Side-chain changes in a nanobody against a DUF3617 family protein

The target was a DUF3617 family protein from the OM43 clade.

Target sequence: MHKYLVFILFPLVSFAEEITFECKYKSNNDNQPTEMNESIIYDTSKESLIVIRYKEPLQCVKDNWVMNCQGRFENDNEDIQDLITIGRKDINYRQTITLTKKDNSAKTVNQFKGKCRIVESN

Starting nanobody, numbered sequentially along the chain: QVQLVESGGGLVQAGGSLRLSCAASGRIFNDYYMAWFRQAPGKEREFVAAVDRNGGWAYADSVKGRFTISRDNAKNTVFLQMNSLKPEDTAVYYCAASRFFAFADDPDRYDYWGQGTQVTVSS

In silico complex, binder last:
Amino acid sequence: MHKYLVFILFPLVSFAEEITFECKYKSNNDNQPTEMNESIIYDTSKESLIVIRYKEPLQCVKDNWVMNCQGRFENDNEDIQDLITIGRKDINYRQTITLTKKDNSAKTVNQFKGKCRIVESN
Amino acid sequence: QVQLVESGGGLVQAGGSLRLSCAASGRIFNDYYMAWFRQAPGKEREFVAAVDRNGGWAYADSVKGRFTISRDNAKNTVFLQMNSLKPEDTAVYYCAASRFFAFADDPDRYDYWGQGTQVTVSS
């Protein structure tokens, strides 16, 4: 019947060098509520998280409970520090984005909470 | 050298449909997520929808279920399918690009903007 699908997908466990998380969270904008669904890709061999907003993957450190991934990005006006924490058991998503103006005139911290699910691995 | 170009706006009756297109350079298309904003006269620009290259999406609650954002990677083009249009959807619609998906609804986080295309929904 569909034995090819089972065989092709069965090696996914041994072929899972990338894990795609689909993470849902809401914006903090009280006046314009927005639902967000972000796909992020964890590279198991490099222990890094691929997120489209950065030139390089975030580097990850994990323990028995969480995976913490950090990165930095900057534009002309700001330094951006991003911390993404994914629960290893519950796959809860937490993100802390710290924006620091390069002239040190302002620093803002934005926190997002949500849930992920593991989706197809390509 | 790098531009976002919208098309597909026009006049439509309430309940009707329109499809907007936004063409982008390959570098913007590959390295950024793409979004639609809209602005009615005398109002602030508001977020509509966003999509990234990895299948992520965001929708303002006011349009979710009626509007669908999508992308065609071969054509470096993002689309906004607008169904069940209402008079309050009347606005200039702008295509924009940013690297910060978590701030998808914040127009100050967008690096590139198109010129806009007018959508008018008559009752």

Every structure and outcome here reflects a computed prediction of the interface, and none was measured in a laboratory.

1. With arginine 99 to lysine in the binder's CDR3, predicted binding strength seemed level with the starting design, which remained the reference. Arg99 had sat near the like charge of target Lys55, whereas the lysine only grazed target Arg53. The change kept the positive charge, and neither side chain appeared to contribute much.

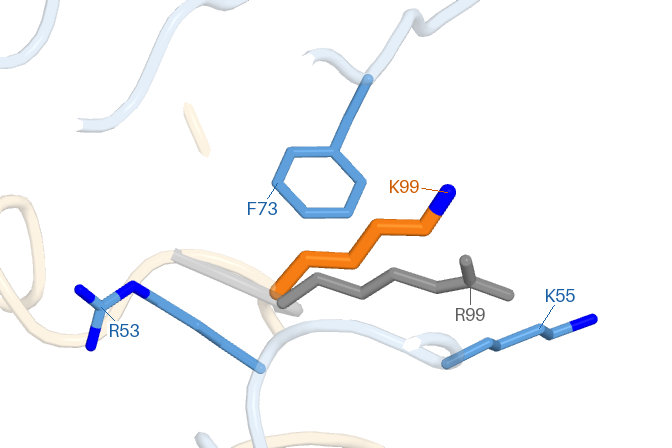
Arginine 99 to lysine, with the old side chain gray, the new one orange, and target Arg53, Lys55 and Phe73 blue. In every panel, a dashed line is a polar contact in that particular model; some don't hold up in repeat predictions, and the text doesn't count them.

2. Glycine 56 to aspartate, in CDR2, was flagged for a large predicted loss of affinity. The glycine had lain lightly against target Asn37, Glu38 and Ser39, and the variant could not be placed with confidence. There may have been no room for a side chain, particularly an acidic one beside target Glu38.

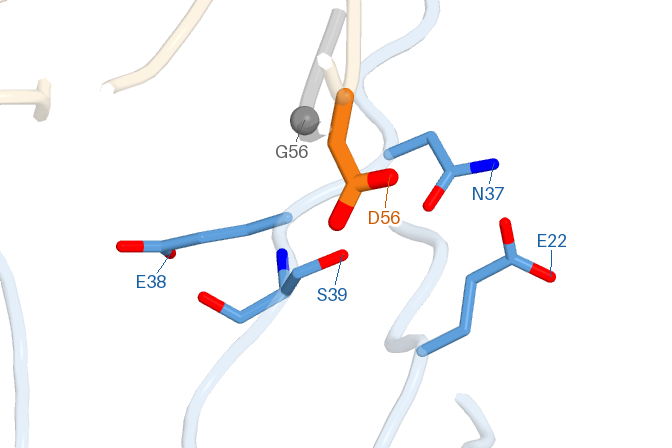
Glycine 56 to aspartate, laid onto the earlier pose beside target Glu22, Asn37, Glu38 and Ser39.

3. Alanine 102 to leucine and aspartate 105 to tyrosine, both in CDR3, were together expected to raise affinity, and this variant became the reference. Ala102 had touched target Phe112, while the leucine reached target Ile97. At binder position 105, a hydrogen bond to target Ser27 gave way to packing against it. CDR2 also gained contacts with target Ile52 and Met36, although binder Phe101 left target Glu38. The larger side chains probably buried more surface, but neither change could be credited alone.

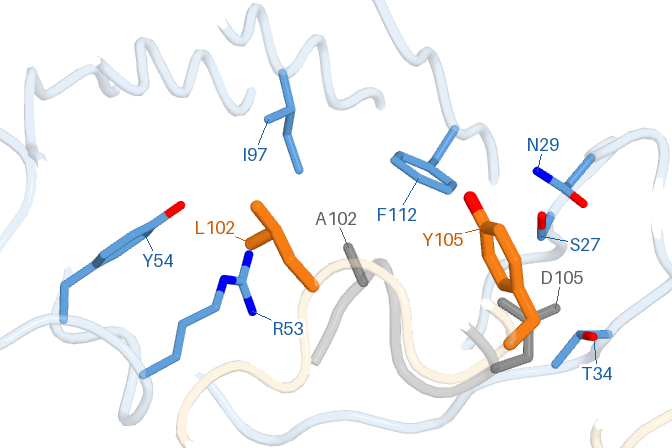
Alanine 102 to leucine and aspartate 105 to tyrosine, among target residues including Ser27, Ile97 and Phe112.

4. Tryptophan 57 to histidine in CDR2, with tyrosine 105 to leucine in CDR3, left the modelled hold far looser than the reference's. Trp57 had covered target Lys24, Glu35, Met36 and Asn37, pairing its backbone with the last, and Tyr105 had rested on target Ser27. No reliable pose emerged for the variant. Lost aromatic surface was a plausible cause, at either site or both.

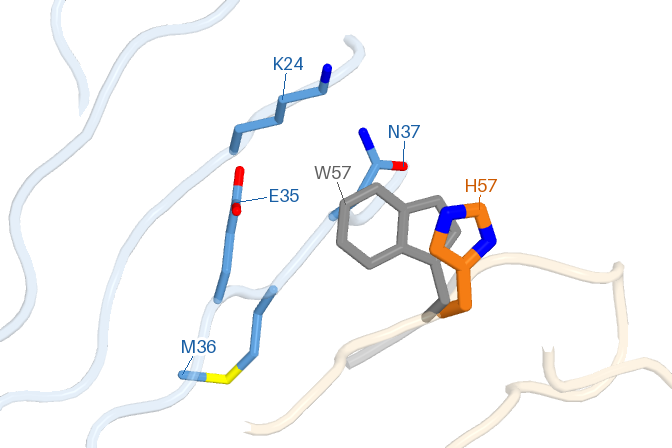
Tryptophan 57 to histidine, laid onto the earlier pose with target Lys24, Glu35, Met36 and Asn37.

5. Phenylalanine 103 to leucine, in CDR3, made a stronger predicted binder and was carried forward. The ring had lain against target Ile97, Leu99, Asn110 and Phe112, of which leucine kept Asn110 and Phe112, and binder Arg99 again approached target Lys55. These contacts did not explain the gain, though the smaller hydrophobic group may have fitted the strand surface more easily.

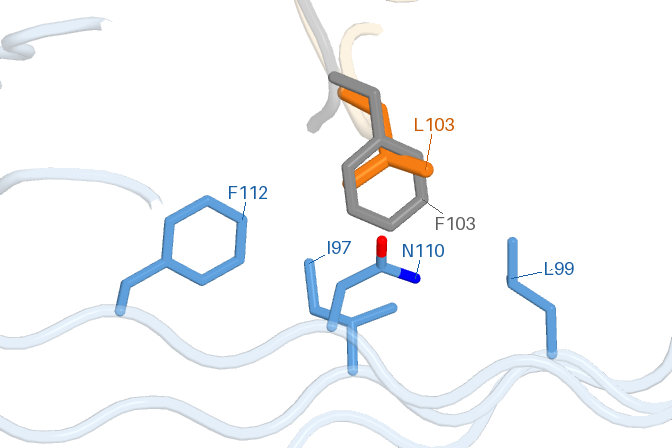
Phenylalanine 103 to leucine, with target Ile97, Leu99, Asn110 and Phe112.

6. For alanine 58 to serine in CDR2 with phenylalanine 100 to tyrosine in CDR3, computed binding strength seemed about that of the reference, which stood. Serine met target Met36 just as alanine had. Binder Phe100, originally against target Phe73 and Ile80, by now had no consistent partner, and tyrosine merely brushed target Arg53. Neither added hydroxyl appeared to find a useful role.

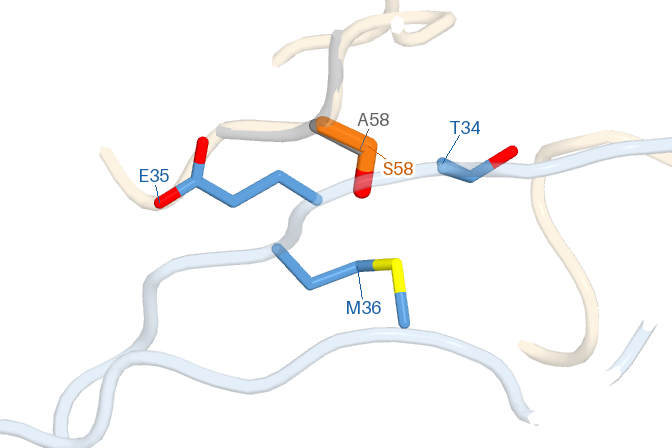
Alanine 58 to serine, beside target Thr34, Glu35 and Met36.

7. Phenylalanine 100 to tryptophan registered as possibly neutral for predicted affinity and was not kept. The larger ring reached target Asn75, where phenylalanine had made no lasting contact, and binder Arg99 was no longer close to target Lys55. Apparently neither the extra packing nor the separation of those positive charges counted for much.

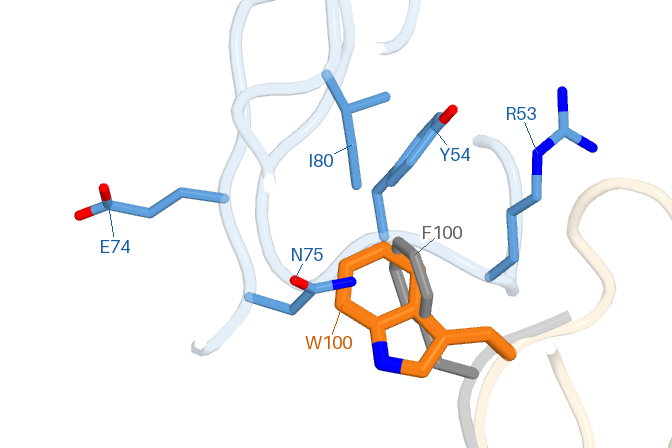
Phenylalanine 100 to tryptophan, with target Arg53, Tyr54, Glu74, Asn75 and Ile80.

8. Asparagine 54 to threonine in CDR2 and arginine 109 to lysine in CDR3 were expected to leave affinity intact, so the reference stayed. Threonine leaned on target Ile52 as asparagine had, and lysine preserved the salt bridge to target Glu78. Each replacement seemed able to do its predecessor's job.

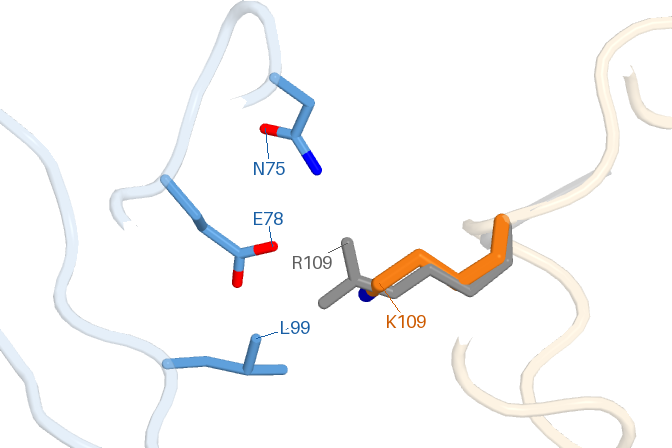
Arginine 109 to lysine, with target Asn75, Glu78 and Leu99.

9. Leucine 103 to alanine greatly loosened the binder's predicted hold. Leucine had packed against target Asn110 and Phe112, which the methyl group could scarcely reach. Since leucine had improved on phenylalanine, this suggested an optimum in size, with enough hydrophobic bulk still needed to span the gap to the target's strands.

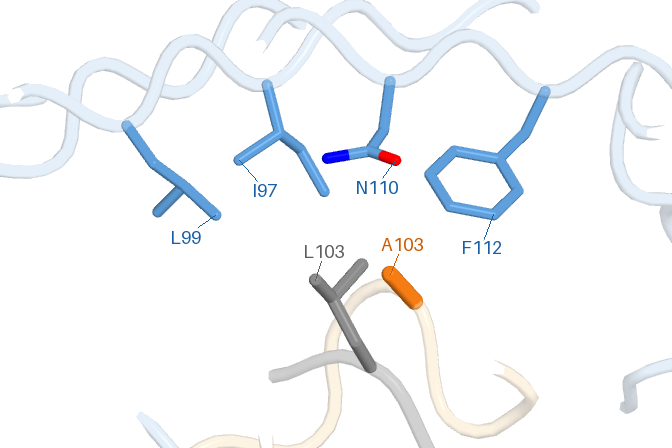
Leucine 103 to alanine, with target Ile97, Leu99, Asn110 and Phe112.

10. Tyrosine 59 to glycine, in CDR2, gave a weaker binder in the prediction. The backbone hydrogen bond to target Glu35 survived, but binder Trp57 lost its packing against target Lys24 and Met36, and binder Lys64 came near the like charge of target Lys26. The tyrosine probably helped to hold this segment in shape, which flexible glycine would do poorly.

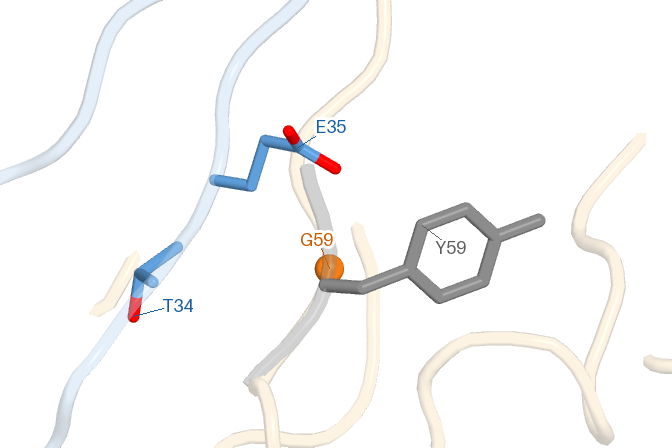
Tyrosine 59 to glycine, beside target Thr34 and Glu35.

11. With phenylalanine 100 to leucine, modelled binding strength seemed level with the reference, and the change was not adopted. In place of a ring with no settled contact, leucine skimmed target Arg53, Asn75 and Ile80. As tyrosine and tryptophan had fared similarly, this position appeared to bear little load.

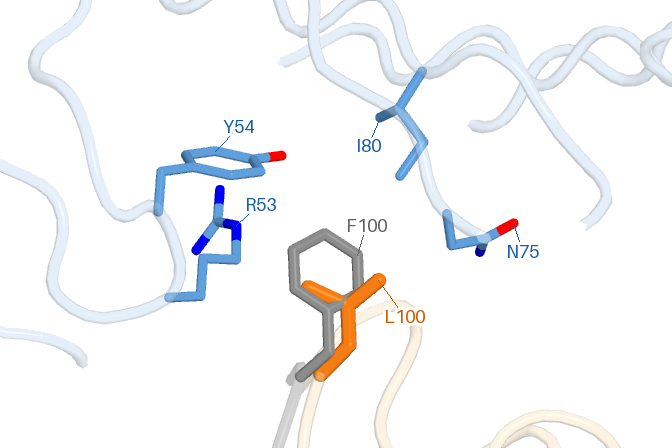
Phenylalanine 100 to leucine, with target Arg53, Tyr54, Asn75 and Ile80.

12. Leucine 103 to lysine was flagged for a steep drop in computed affinity. Lysine retained leucine's contact with target Asn110 but lost target Phe112, as did binder Tyr105. Length alone was evidently insufficient, and a charged amine was probably costly to bury on this largely hydrophobic patch.

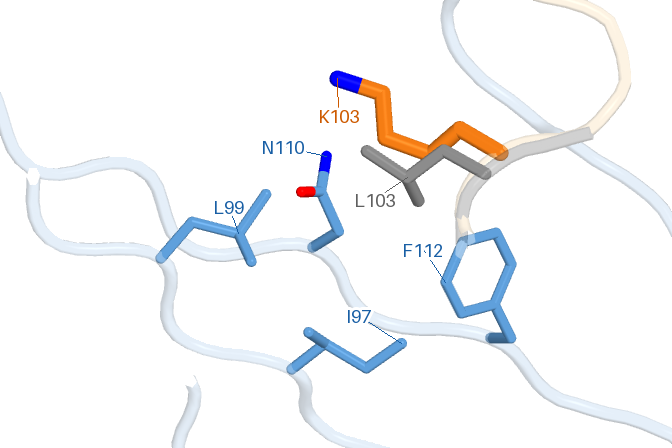
Leucine 103 to lysine, with target Ile97, Leu99, Asn110 and Phe112.

13. Tryptophan 57 to serine with leucine 102 to methionine was expected to lower affinity. Serine gave up the tryptophan's packing and its backbone bond to target Asn37, making only glancing contact with target Ser39 and Ile52. Methionine kept target Ile80 and Ile97 but exchanged target Leu99 for Tyr54. The binder shifted, and its Tyr59 lost the backbone bond to target Glu35. Both variants lacking Trp57 had now fared poorly, which pointed to that ring, although neither isolated it.

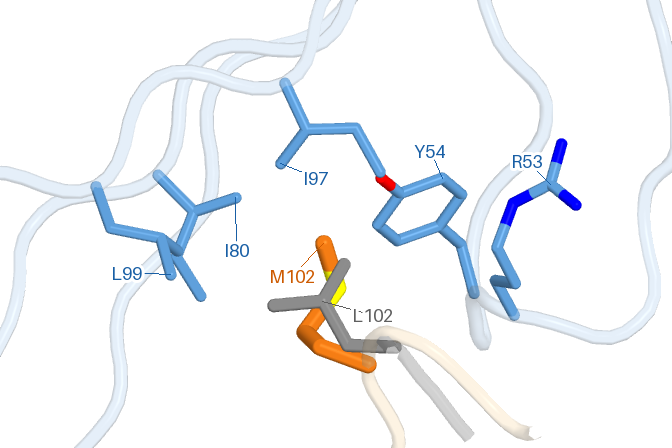
Leucine 102 to methionine, with target Arg53, Tyr54, Ile80, Ile97 and Leu99.

14. Phenylalanine 101 to valine, in CDR3, left the predicted hold far tighter, and the variant became the reference. Phenylalanine had simply rested against target Arg53, whereas valine formed hydrogen bonds with it, including backbone to backbone. Binder Leu102 also gained a backbone hydrogen bond to that arginine and packed against target Phe73. The small, beta-branched residue probably let the two main chains approach, outweighing a new proximity between binder Asp52 and the similarly charged target Glu38.

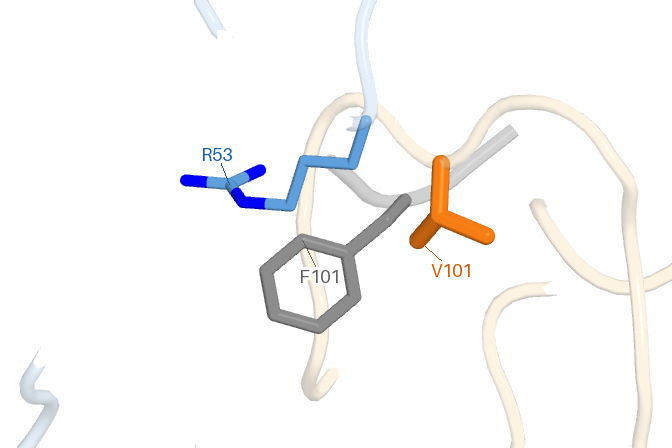
Phenylalanine 101 to valine, beside target Arg53.

15. Tyrosine 105 to histidine was predicted to make an equally good binder, and the tyrosine stayed. It had spread over target Ser27, Asn29, Thr34 and Phe112 and hydrogen-bonded to target Asn110, while histidine lay against target Gln32 instead. The contacts did not explain why this exchange cost so little.

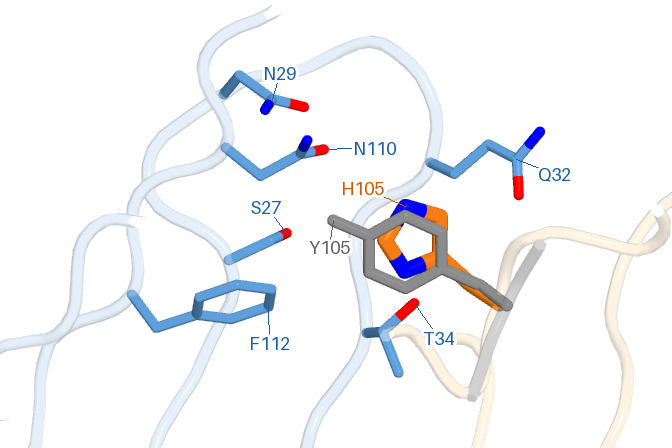
Tyrosine 105 to histidine, with target Ser27, Asn29, Gln32, Thr34, Asn110 and Phe112.

16. For arginine 53 to tryptophan in the binder's CDR2, with phenylalanine 100 to tryptophan, predicted binding strength seemed unchanged, and neither was kept. Binder Trp53 sat on target Ile52 as the arginine had, now joined by binder Asp52. Trp100 retained target Tyr54 and Lys55 but lost target Arg53. The bigger rings seemed mostly to reproduce existing packing.

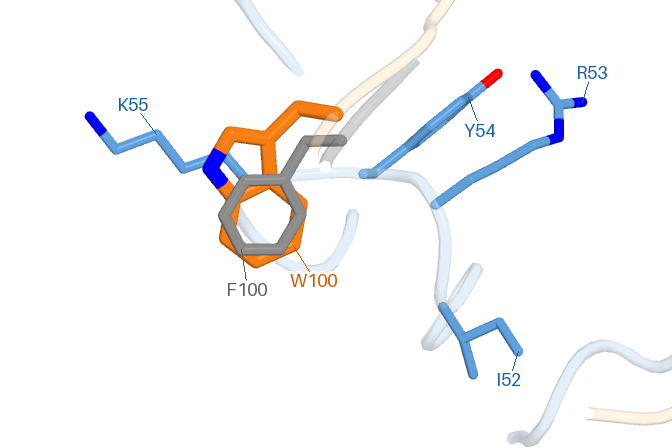
Phenylalanine 100 to tryptophan, with target Ile52, Arg53, Tyr54 and Lys55.

17. Aspartate 52 to serine, in CDR2, was marked as a large predicted loss of affinity. It removed the like-charge pairing with target Glu38, and serine touched target Ile52, but the pose moved. Binder Arg53 and Asn54 came off that isoleucine as binder Tyr33 moved onto it, and binder Phe47 slid from target Thr34 to Met36. The aspartate may have organized CDR2 in a way that mattered more than the apparent repulsion.

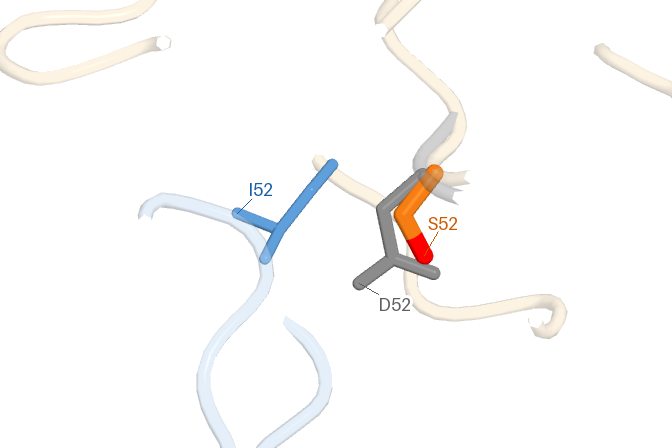
Aspartate 52 to serine, with the old binder laid onto the new pose beside target Ile52.

The best design overall was variant 14, predicted to bind far better than the start. It carried phenylalanine 101 to valine, alanine 102 to leucine, phenylalanine 103 to leucine and aspartate 105 to tyrosine.

Final sequence: QVQLVESGGGLVQAGGSLRLSCAASGRIFNDYYMAWFRQAPGKEREFVAAVDRNGGWAYADSVKGRFTISRDNAKNTVFLQMNSLKPEDTAVYYCAASRFVLLAYDPDRYDYWGQGTQVTVSS

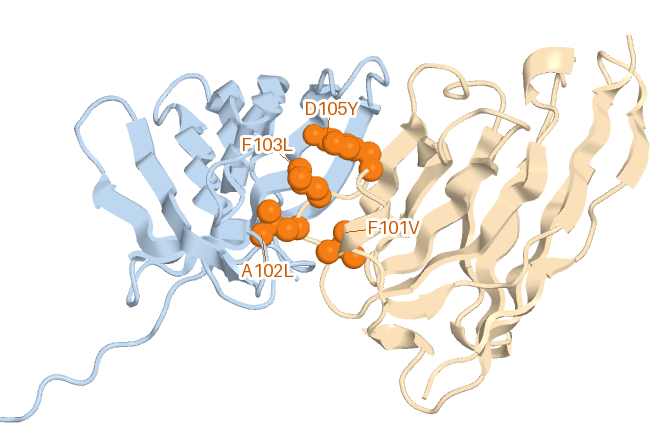
The final complex, with the target pale blue, the binder pale orange and side chains that differ from the start as orange spheres.

Against this target, the predictions favored compact hydrophobic residues in the binder's CDR3: valine at 101, allowing backbone pairing with the target loop at Arg53, and leucine at 103, which finally lay against target Ile97, Leu99, Asn110 and Phe112. Binder Leu102 and Tyr105 helped as a pair, with the leucine ending up on target Tyr54, Phe73 and Ile80, although histidine also served at 105. Either arginine or lysine at binder position 109 could pair with target Glu78, and position 100 accepted every aromatic or aliphatic residue tried.

In CDR2, the predictions favored preserving the backbone pairing with the target strand from Glu35 to Asn37, with glycine at binder position 56, tyrosine at 59, probably tryptophan at 57, and aspartate at 52 despite its acidic neighbor. They argued against an acid at 56, glycine at 59, serine at 52, a return to phenylalanine at 101 or 103, and a tiny or positively charged side chain at 103.